# A minibinder against a cupin barrel protein

The target is a cupin 2 conserved barrel domain-containing protein from Rhodospirillales, or possibly one domain of it. The site spans strands and loops, mixing lysines and arginines with aromatic and aliphatic side chains.

Target sequence: MSQTAEDALAPKHEAPFDPQVERVRKPQTFHYAKPEFDEGKGLVKLAQTDLVKGAVQIVKADGRNNLHSHAAADTFWLVLKGRARFYSDETEVFGEFGPMEGIVTPRGFAYWFESADPDADLELLQVAGFEKGKKDIRTNHMPRTERTKSKNHRFSGRLSK

Starting binder, 76 residues: MSEEKREEVAQEIREKYGSYPDDPELFEQMVSRLVDVVDALGMSKKKREDFAENFMEVFDDSRGLTLREMQELALQ

Folding the sequences together gives this model.
Amino acid sequence: MSQTAEDALAPKHEAPFDPQVERVRKPQTFHYAKPEFDEGKGLVKLAQTDLVKGAVQIVKADGRNNLHSHAAADTFWLVLKGRARFYSDETEVFGEFGPMEGIVTPRGFAYWFESADPDADLELLQVAGFEKGKKDIRTNHMPRTERTKSKNHRFSGRLSK
Amino acid sequence: MSEEKREEVAQEIREKYGSYPDDPELFEQMVSRLVDVVDALGMSKKKREDFAENFMEVFDDSRGLTLREMQELALQ
């Protein structure tokens, strides 16, 4: 790595900056509407504080994520529409859920999911709770390749600023 | 890269992710860092698209990380 490239990768301004530190102590409002996209997965961000993240994941028949875990977040999952299949390794299913059913994936537990209904998109509510005072680092137990992770489309449902 | 090319890359990122974050100042810091890394490492179009996606995934799925830490995870 050249000296110029090394300088670019080590930014001059290295202030202690946590971009996810809560900056608003006011209620956050949002509206979820299923977005339009052709393939893979979508995420609609609803709200985020230093303790909680809320989003909806939309998973099409060809959509999936890779096997991963979170060091400092428990995640509450609730199926809004469709059917979810959760895996604990490449092939072992540990849960399958229809509308208004769900699961909590605790910190340190590796999982991935896909839609279990070929005729309906999965709409999956995600609420993550973060351990106060700890970094939450995603650990990938499976590579992020086209075979193990589909394209992800991102949207905002946030109404407040 | 030239300044023109750097701005072209920045606009690619803004077009794809600009409606996503609700914090414009943070978003511009993220864009600036992504462009700096793309330039420093001479990334192809496909490689920089993958890098930006990984960075946004780390931002979505992690908590309490600096932009540098997110960058390092996104390059893995």

All structures and effects here are computed rather than measured, and real binding may differ. Each variant is made from the baseline, the best design so far, and compared with it. Mutations always refer to the binder.

## Helix 3 and the following loop

For D60M/T66I, the predicted binding is greatly weakened, and no reliable pose emerges. Binder D60, in helix 3, forms a salt bridge with target R154, which methionine cannot reproduce. Loop residue T66 only grazes target F17, so the lost charge is the likelier cause.

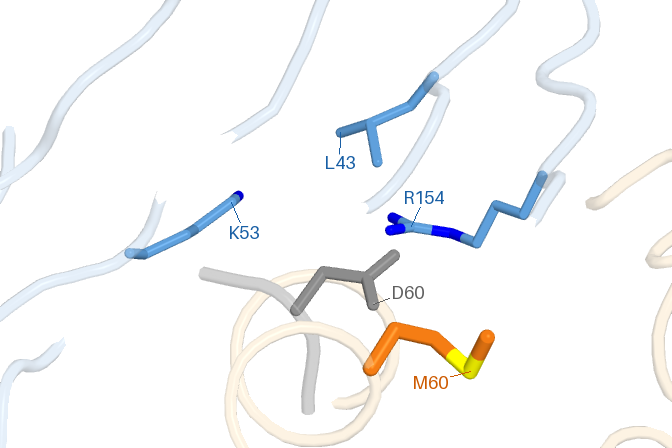
D60M near target L43, K53 and R154, with the old side chain gray, the new one orange and target residues blue. Dashes in these pictures mark polar contacts in a single prediction; some don't hold up in repeat predictions, and the text doesn't count them.

The R63N/L73E variant shows improved binding in the model. In the loop, N63 keeps arginine's packing on target F130 and backbone bond with D136, while trading contact with Q20 for hydrogen bonds to Q48 and the D50 backbone. A compact polar group may fit better here, although E73, which largely withdraws from target I137, could also contribute. Both mutations enter the baseline.

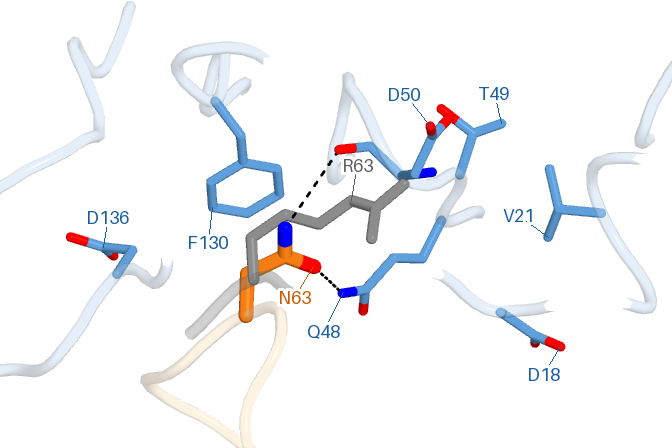
R63N among target Q48, D50, F130 and D136.

## Helix 2 and its surroundings

Should the binder carry P21F/A40V, its affinity is expected to rise. Valine's larger side chain reaches from helix 2 to target A5, while loop position 21 has no stable contact before or after. Binder L26, M30 and F59 also gain packing on target F17, suggesting an indirect benefit. This variant becomes the baseline.

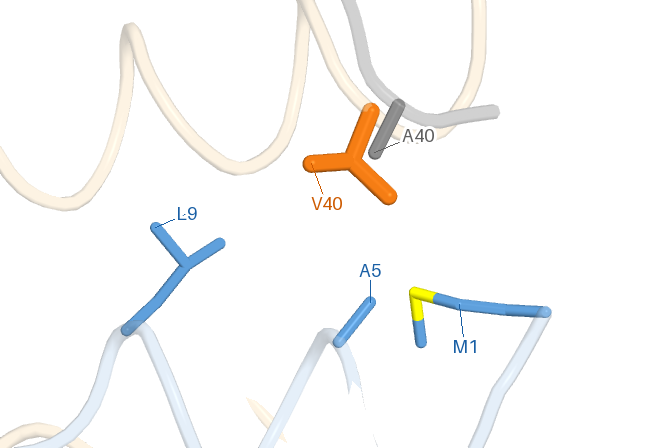
A40V beside target M1, A5 and L9.

Much weaker binding is computed for R33G/M56H, with no dependable pose. Glycine removes the side chain that hydrogen-bonds to the target L9 backbone and may destabilize helix 2. In helix 3, histidine replaces a flexible methionine lying against target R154. Either change could be responsible.

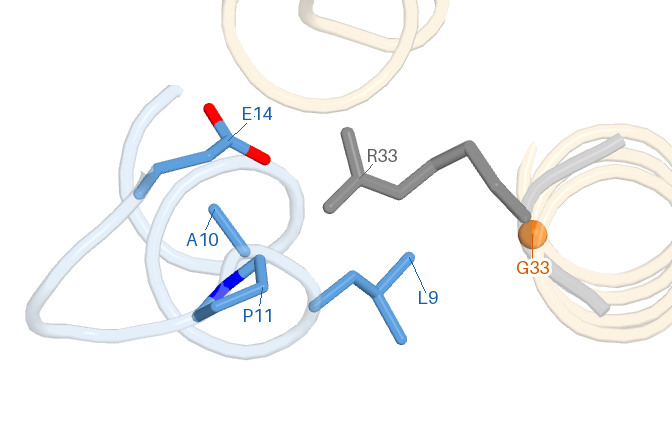
R33G laid onto the earlier pose, near target L9, P11 and E14.

## Helix 4 and neighboring contacts

With L65F/E69D, the binder is predicted to hold the target far less firmly. Loop residue L65 packs on target K135 and I137, and E69 in helix 4 forms a salt bridge with K135. A bulkier ring and a shorter acid may disturb this shared patch, but the pose is too uncertain to tell.

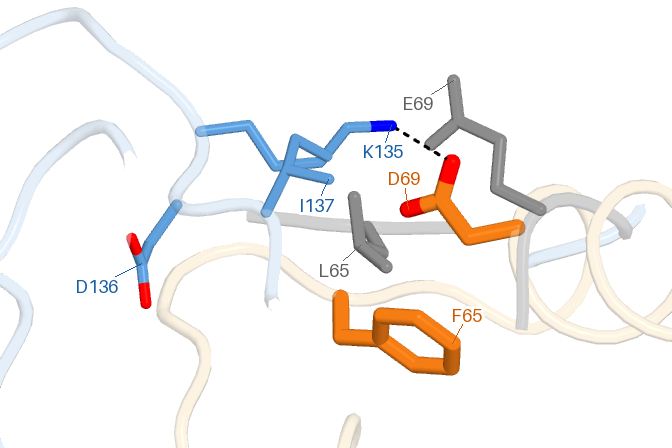
L65F/E69D beside target K135, D136 and I137.

For E57F/L67I, the prediction is sharply weakened binding without a settled pose. Phenylalanine cannot replace the salt bridge from binder E57, in helix 3, to target R144. Isoleucine, branched nearer the backbone, may also alter how position 67 of helix 4 meets target F17.

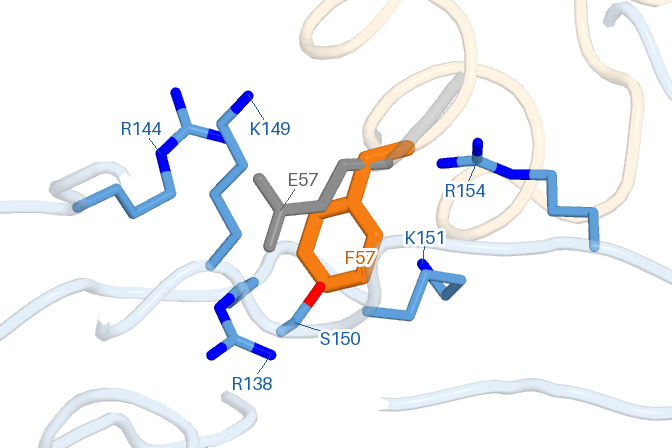
E57F laid onto the earlier pose, near target R138, R144 and K149.

The L41A/L65F variant shows greatly reduced binding in the model. Alanine gives up leucine's contact with target M1. F65 still touches target K135 but loses both the I137 packing and the backbone bond to F17. Together with L65F/E69D, this suggests that the ring fits the loop poorly.

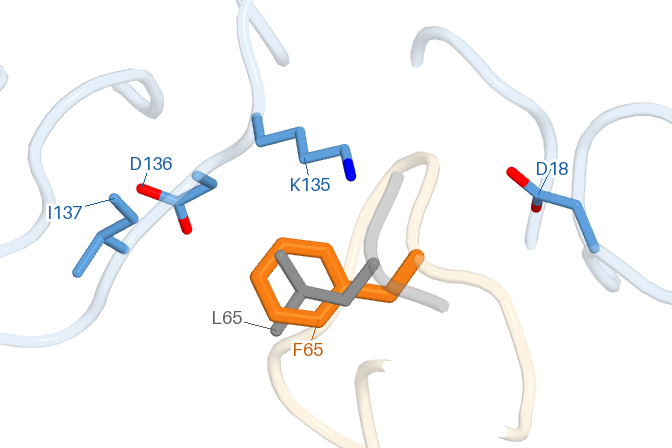
L65F near target D18, K135 and I137.

Should the binder carry E57Y/L67Q, its affinity is expected to fall steeply, and its placement becomes uncertain. Tyrosine, like phenylalanine, offers no charge to target R144, while glutamine brings a polar group to the ring of target F17. The two effects cannot be separated.

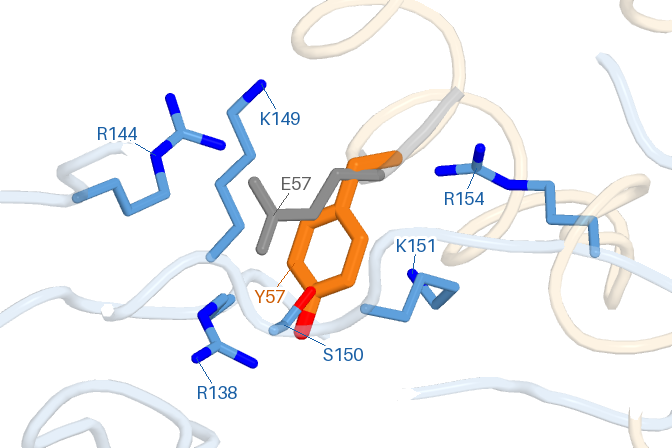
E57Y laid onto the earlier pose, near target R138, R144 and K149.

Far weaker binding is computed for N63L/E69Y, with no trustworthy pose. Leucine cannot make asparagine's side-chain hydrogen bond to the target D50 backbone, and tyrosine cannot form a salt bridge with target K135. Either polar loss may matter.

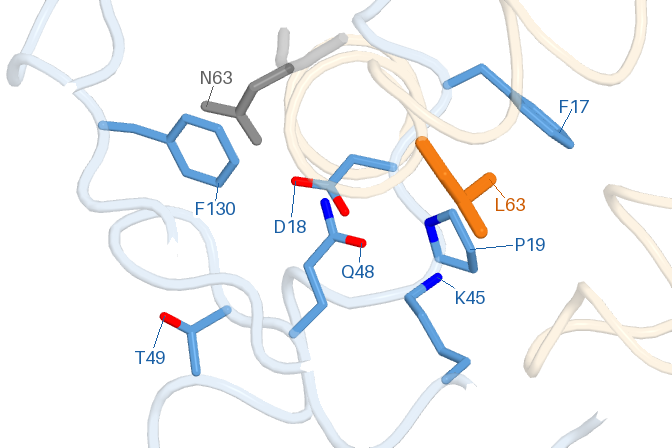
N63L laid onto the earlier pose, near target K45, Q48 and F130.

With V40M/E69Q, the modelled binder holds the target much less firmly. M40 loses valine's contact with target A5. Glutamine is about the size of glutamate but neutral, and it scarcely reaches target K135, which suggests that charge helps maintain this contact. Binder M30 and F59 also leave target F17.

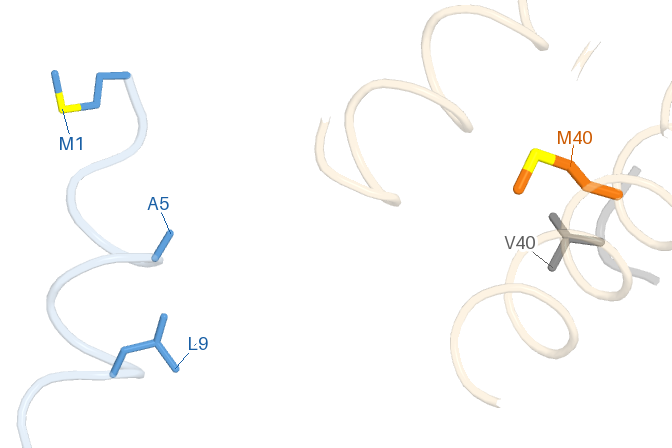
V40M beside target M1, A5 and L9.

## The aromatic positions and nearby charges

For Y20F/F59V, predicted binding is weakened. Without its hydroxyl, the helix 1 ring stays on target R154 and F155 but leaves K45. In helix 3, the smaller V59 exchanges target F17 and P19 for Q20. Either rearrangement could account for the decline.

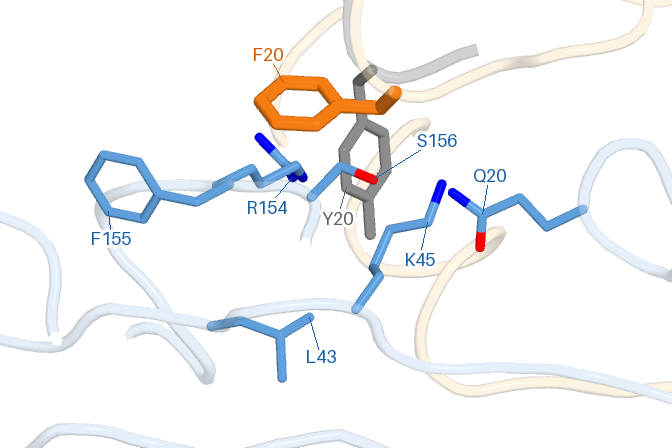
Y20F among target K45, R154 and F155.

The R33W/E69R variant shows severely reduced binding in the model and has no reliable pose. Tryptophan replaces the flexible arginine that bonds to the target L9 backbone. R69 puts a positive charge where glutamate pairs with target K135, so repulsion is plausible.

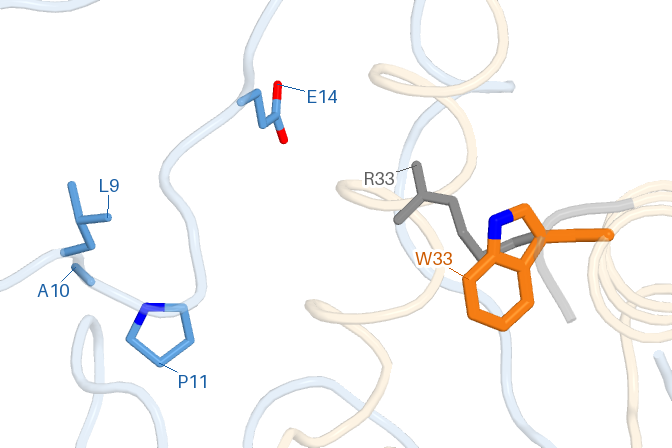
R33W near target L9, P11 and E14.

Should the binder carry F59Y/D60K, its affinity is expected to drop sharply, with no clear placement. Tyrosine adds a hydroxyl to a ring packed on target F17 and P19. Lysine reverses the charge facing target R154, so, as with D60M, a lost salt bridge is a likely contributor.

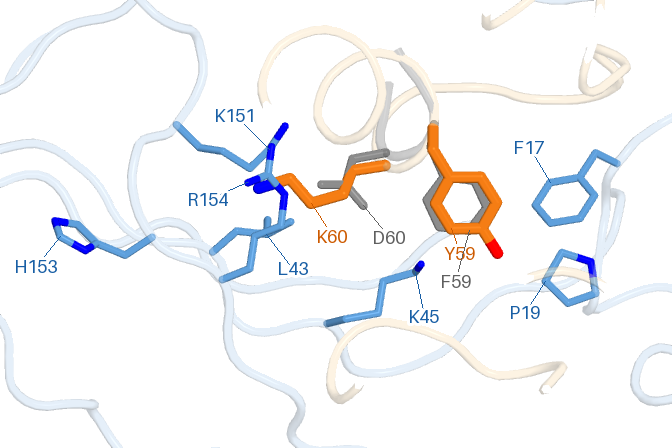
F59Y/D60K laid onto the earlier pose, near target F17, P19, K45 and R154.

Much weaker binding is computed for Y20W/E69D, and the pose shifts. The larger W20 keeps target R154 but loses K45 and F155, while binder E53 and M56 lose their R154 contacts. D69 retains the salt bridge to target K135, pointing toward tryptophan's bulk as the problem, though not proving it.

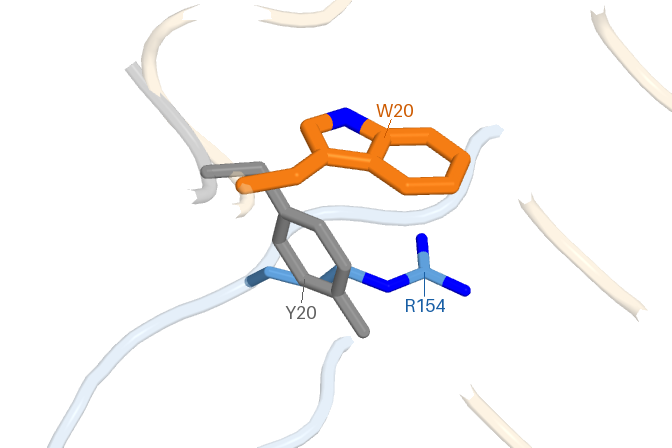
Y20W beside target R154, with the old binder laid onto the new pose.

With V58L/F59V, the binder is predicted to hold the target more firmly. L58, in helix 3, just brushes target R138, which valine does not reach. V59 leaves target F17, keeps P19 and adds Q20. Binder Y20 gains target Q20 and a backbone hydrogen bond to K45, and F21 reaches target P19.

Because F59V also appears in the less favorable Y20F/F59V, its value may depend on keeping tyrosine or adding L58. Both mutations join the baseline.

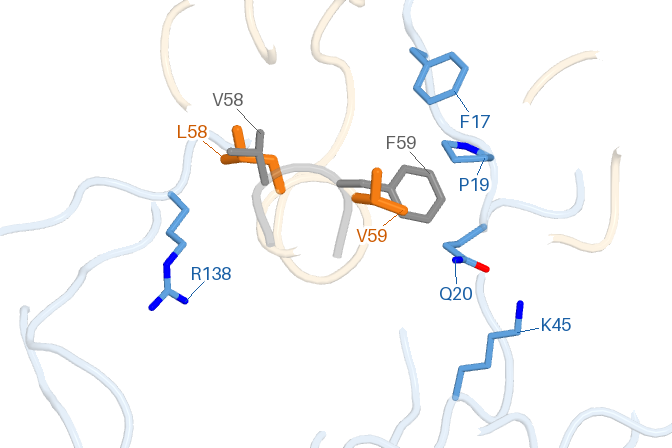
V58L/F59V near target F17, P19, Q20 and R138.

## Around binder D61 and L67

For D61S/L67Y, the model indicates weakened binding. Binder D61, in helix 3, forms salt bridges with target K53 and R138, and both packs on and hydrogen-bonds to H70. Small, neutral serine keeps only the backbone bond to H70. Y67 still meets target F17, making the lost acid a plausible cause.

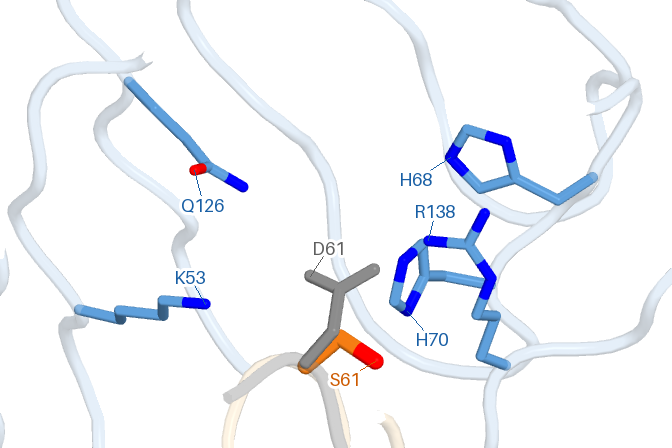
D61S among target K53, H70 and R138.

The F55V/L67Y variant shows greatly reduced binding in the model, with a shifted pose. V55, in helix 3, loses phenylalanine's faint contact with target F17, while Y67 packs there and adds a backbone bond. These local changes explain little, but binder Y20, F21 and D22 lose contacts with target Q20, P19 and K45, respectively.

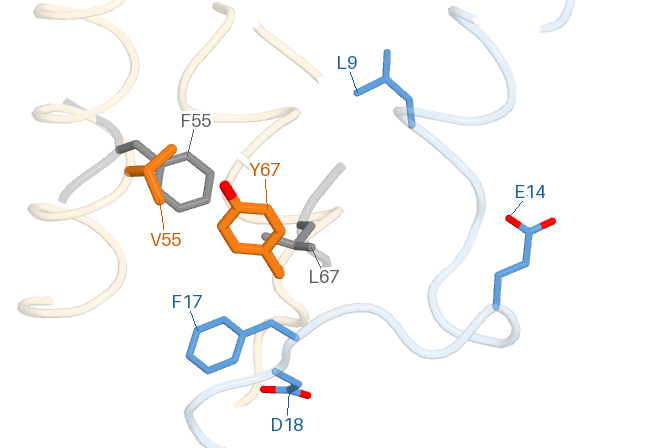
F55V/L67Y near target L9, E14 and F17.

Should the binder carry L26K/D61S, its affinity is expected to fall. K26, in helix 2, preserves leucine's packing on target F17 and P19, presumably through its hydrocarbon stem. S61 again loses the salt bridges to target K53 and R138, strengthening the case for an acid here.

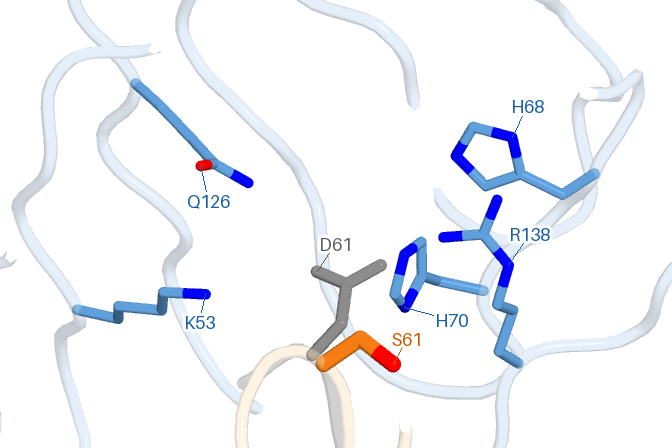
D61S near target K53, H68, H70 and R138.

Far weaker binding is computed for D23Y/L67Y. Loop position 23, previously without a stable contact, now packs on target E22 and R23, and Y67 stays on target F17. However, the pose shifts, and binder Y20 and F21 lose their contacts with target Q20 and P19. Added contacts may thus come at the expense of the existing fit.

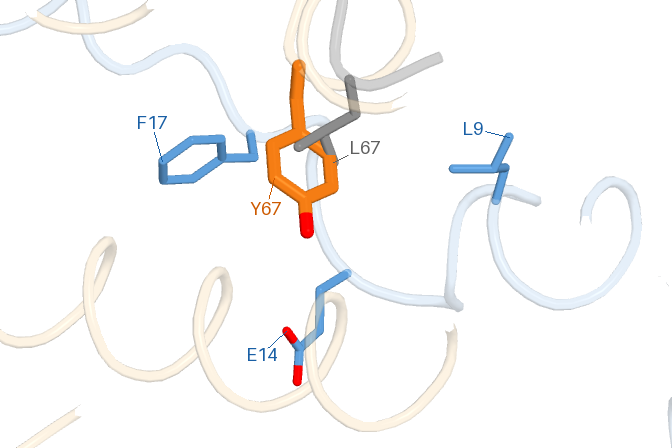
L67Y beside target L9, E14 and F17.

## The interface as a whole

The best design carries P21F/A40V/V58L/F59V/R63N/L73E. It has a confidently modelled interface and is predicted to bind far better than the starting binder.

Final sequence: MSEEKREEVAQEIREKYGSYFDDPELFEQMVSRLVDVVDVLGMSKKKREDFAENFMELVDDSNGLTLREMQEEALQ

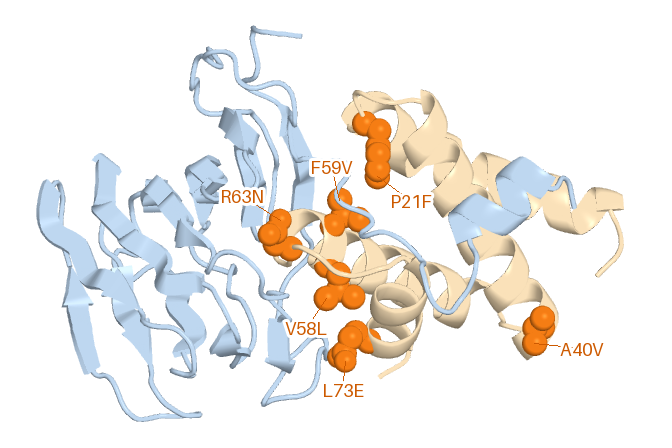
The final complex, with the target pale blue, the binder pale orange and side chains that differ from the start as orange spheres.

Since mutations come in pairs, preferences at single positions remain inferences. The predictions favor acids facing the target's basic residues: binder E53 and D60 at R154, E57 at R138, R144 and K149, D61 at K53 and R138, and E69 at K135. Every variant that removes or reverses the charge at binder position 57, 60, 61 or 69 fares worse.

They also favor nonpolar packing around target F17 and P19, supplied by binder F21, L26, M30, V59, L67 and M70. Tyrosine suits binder position 20, against target K45, R154 and F155. In the loop after helix 3, the preference is for a compact polar N63 at target F130 and D136, and a leucine at position 65 against target K135 and I137.

The modelled outcomes argue against larger rings at binder positions 20, 65 and 67, and against replacing binder R33, which ends up paired with target E14. Overall, they favor matched charges and closely fitting side chains over added bulk.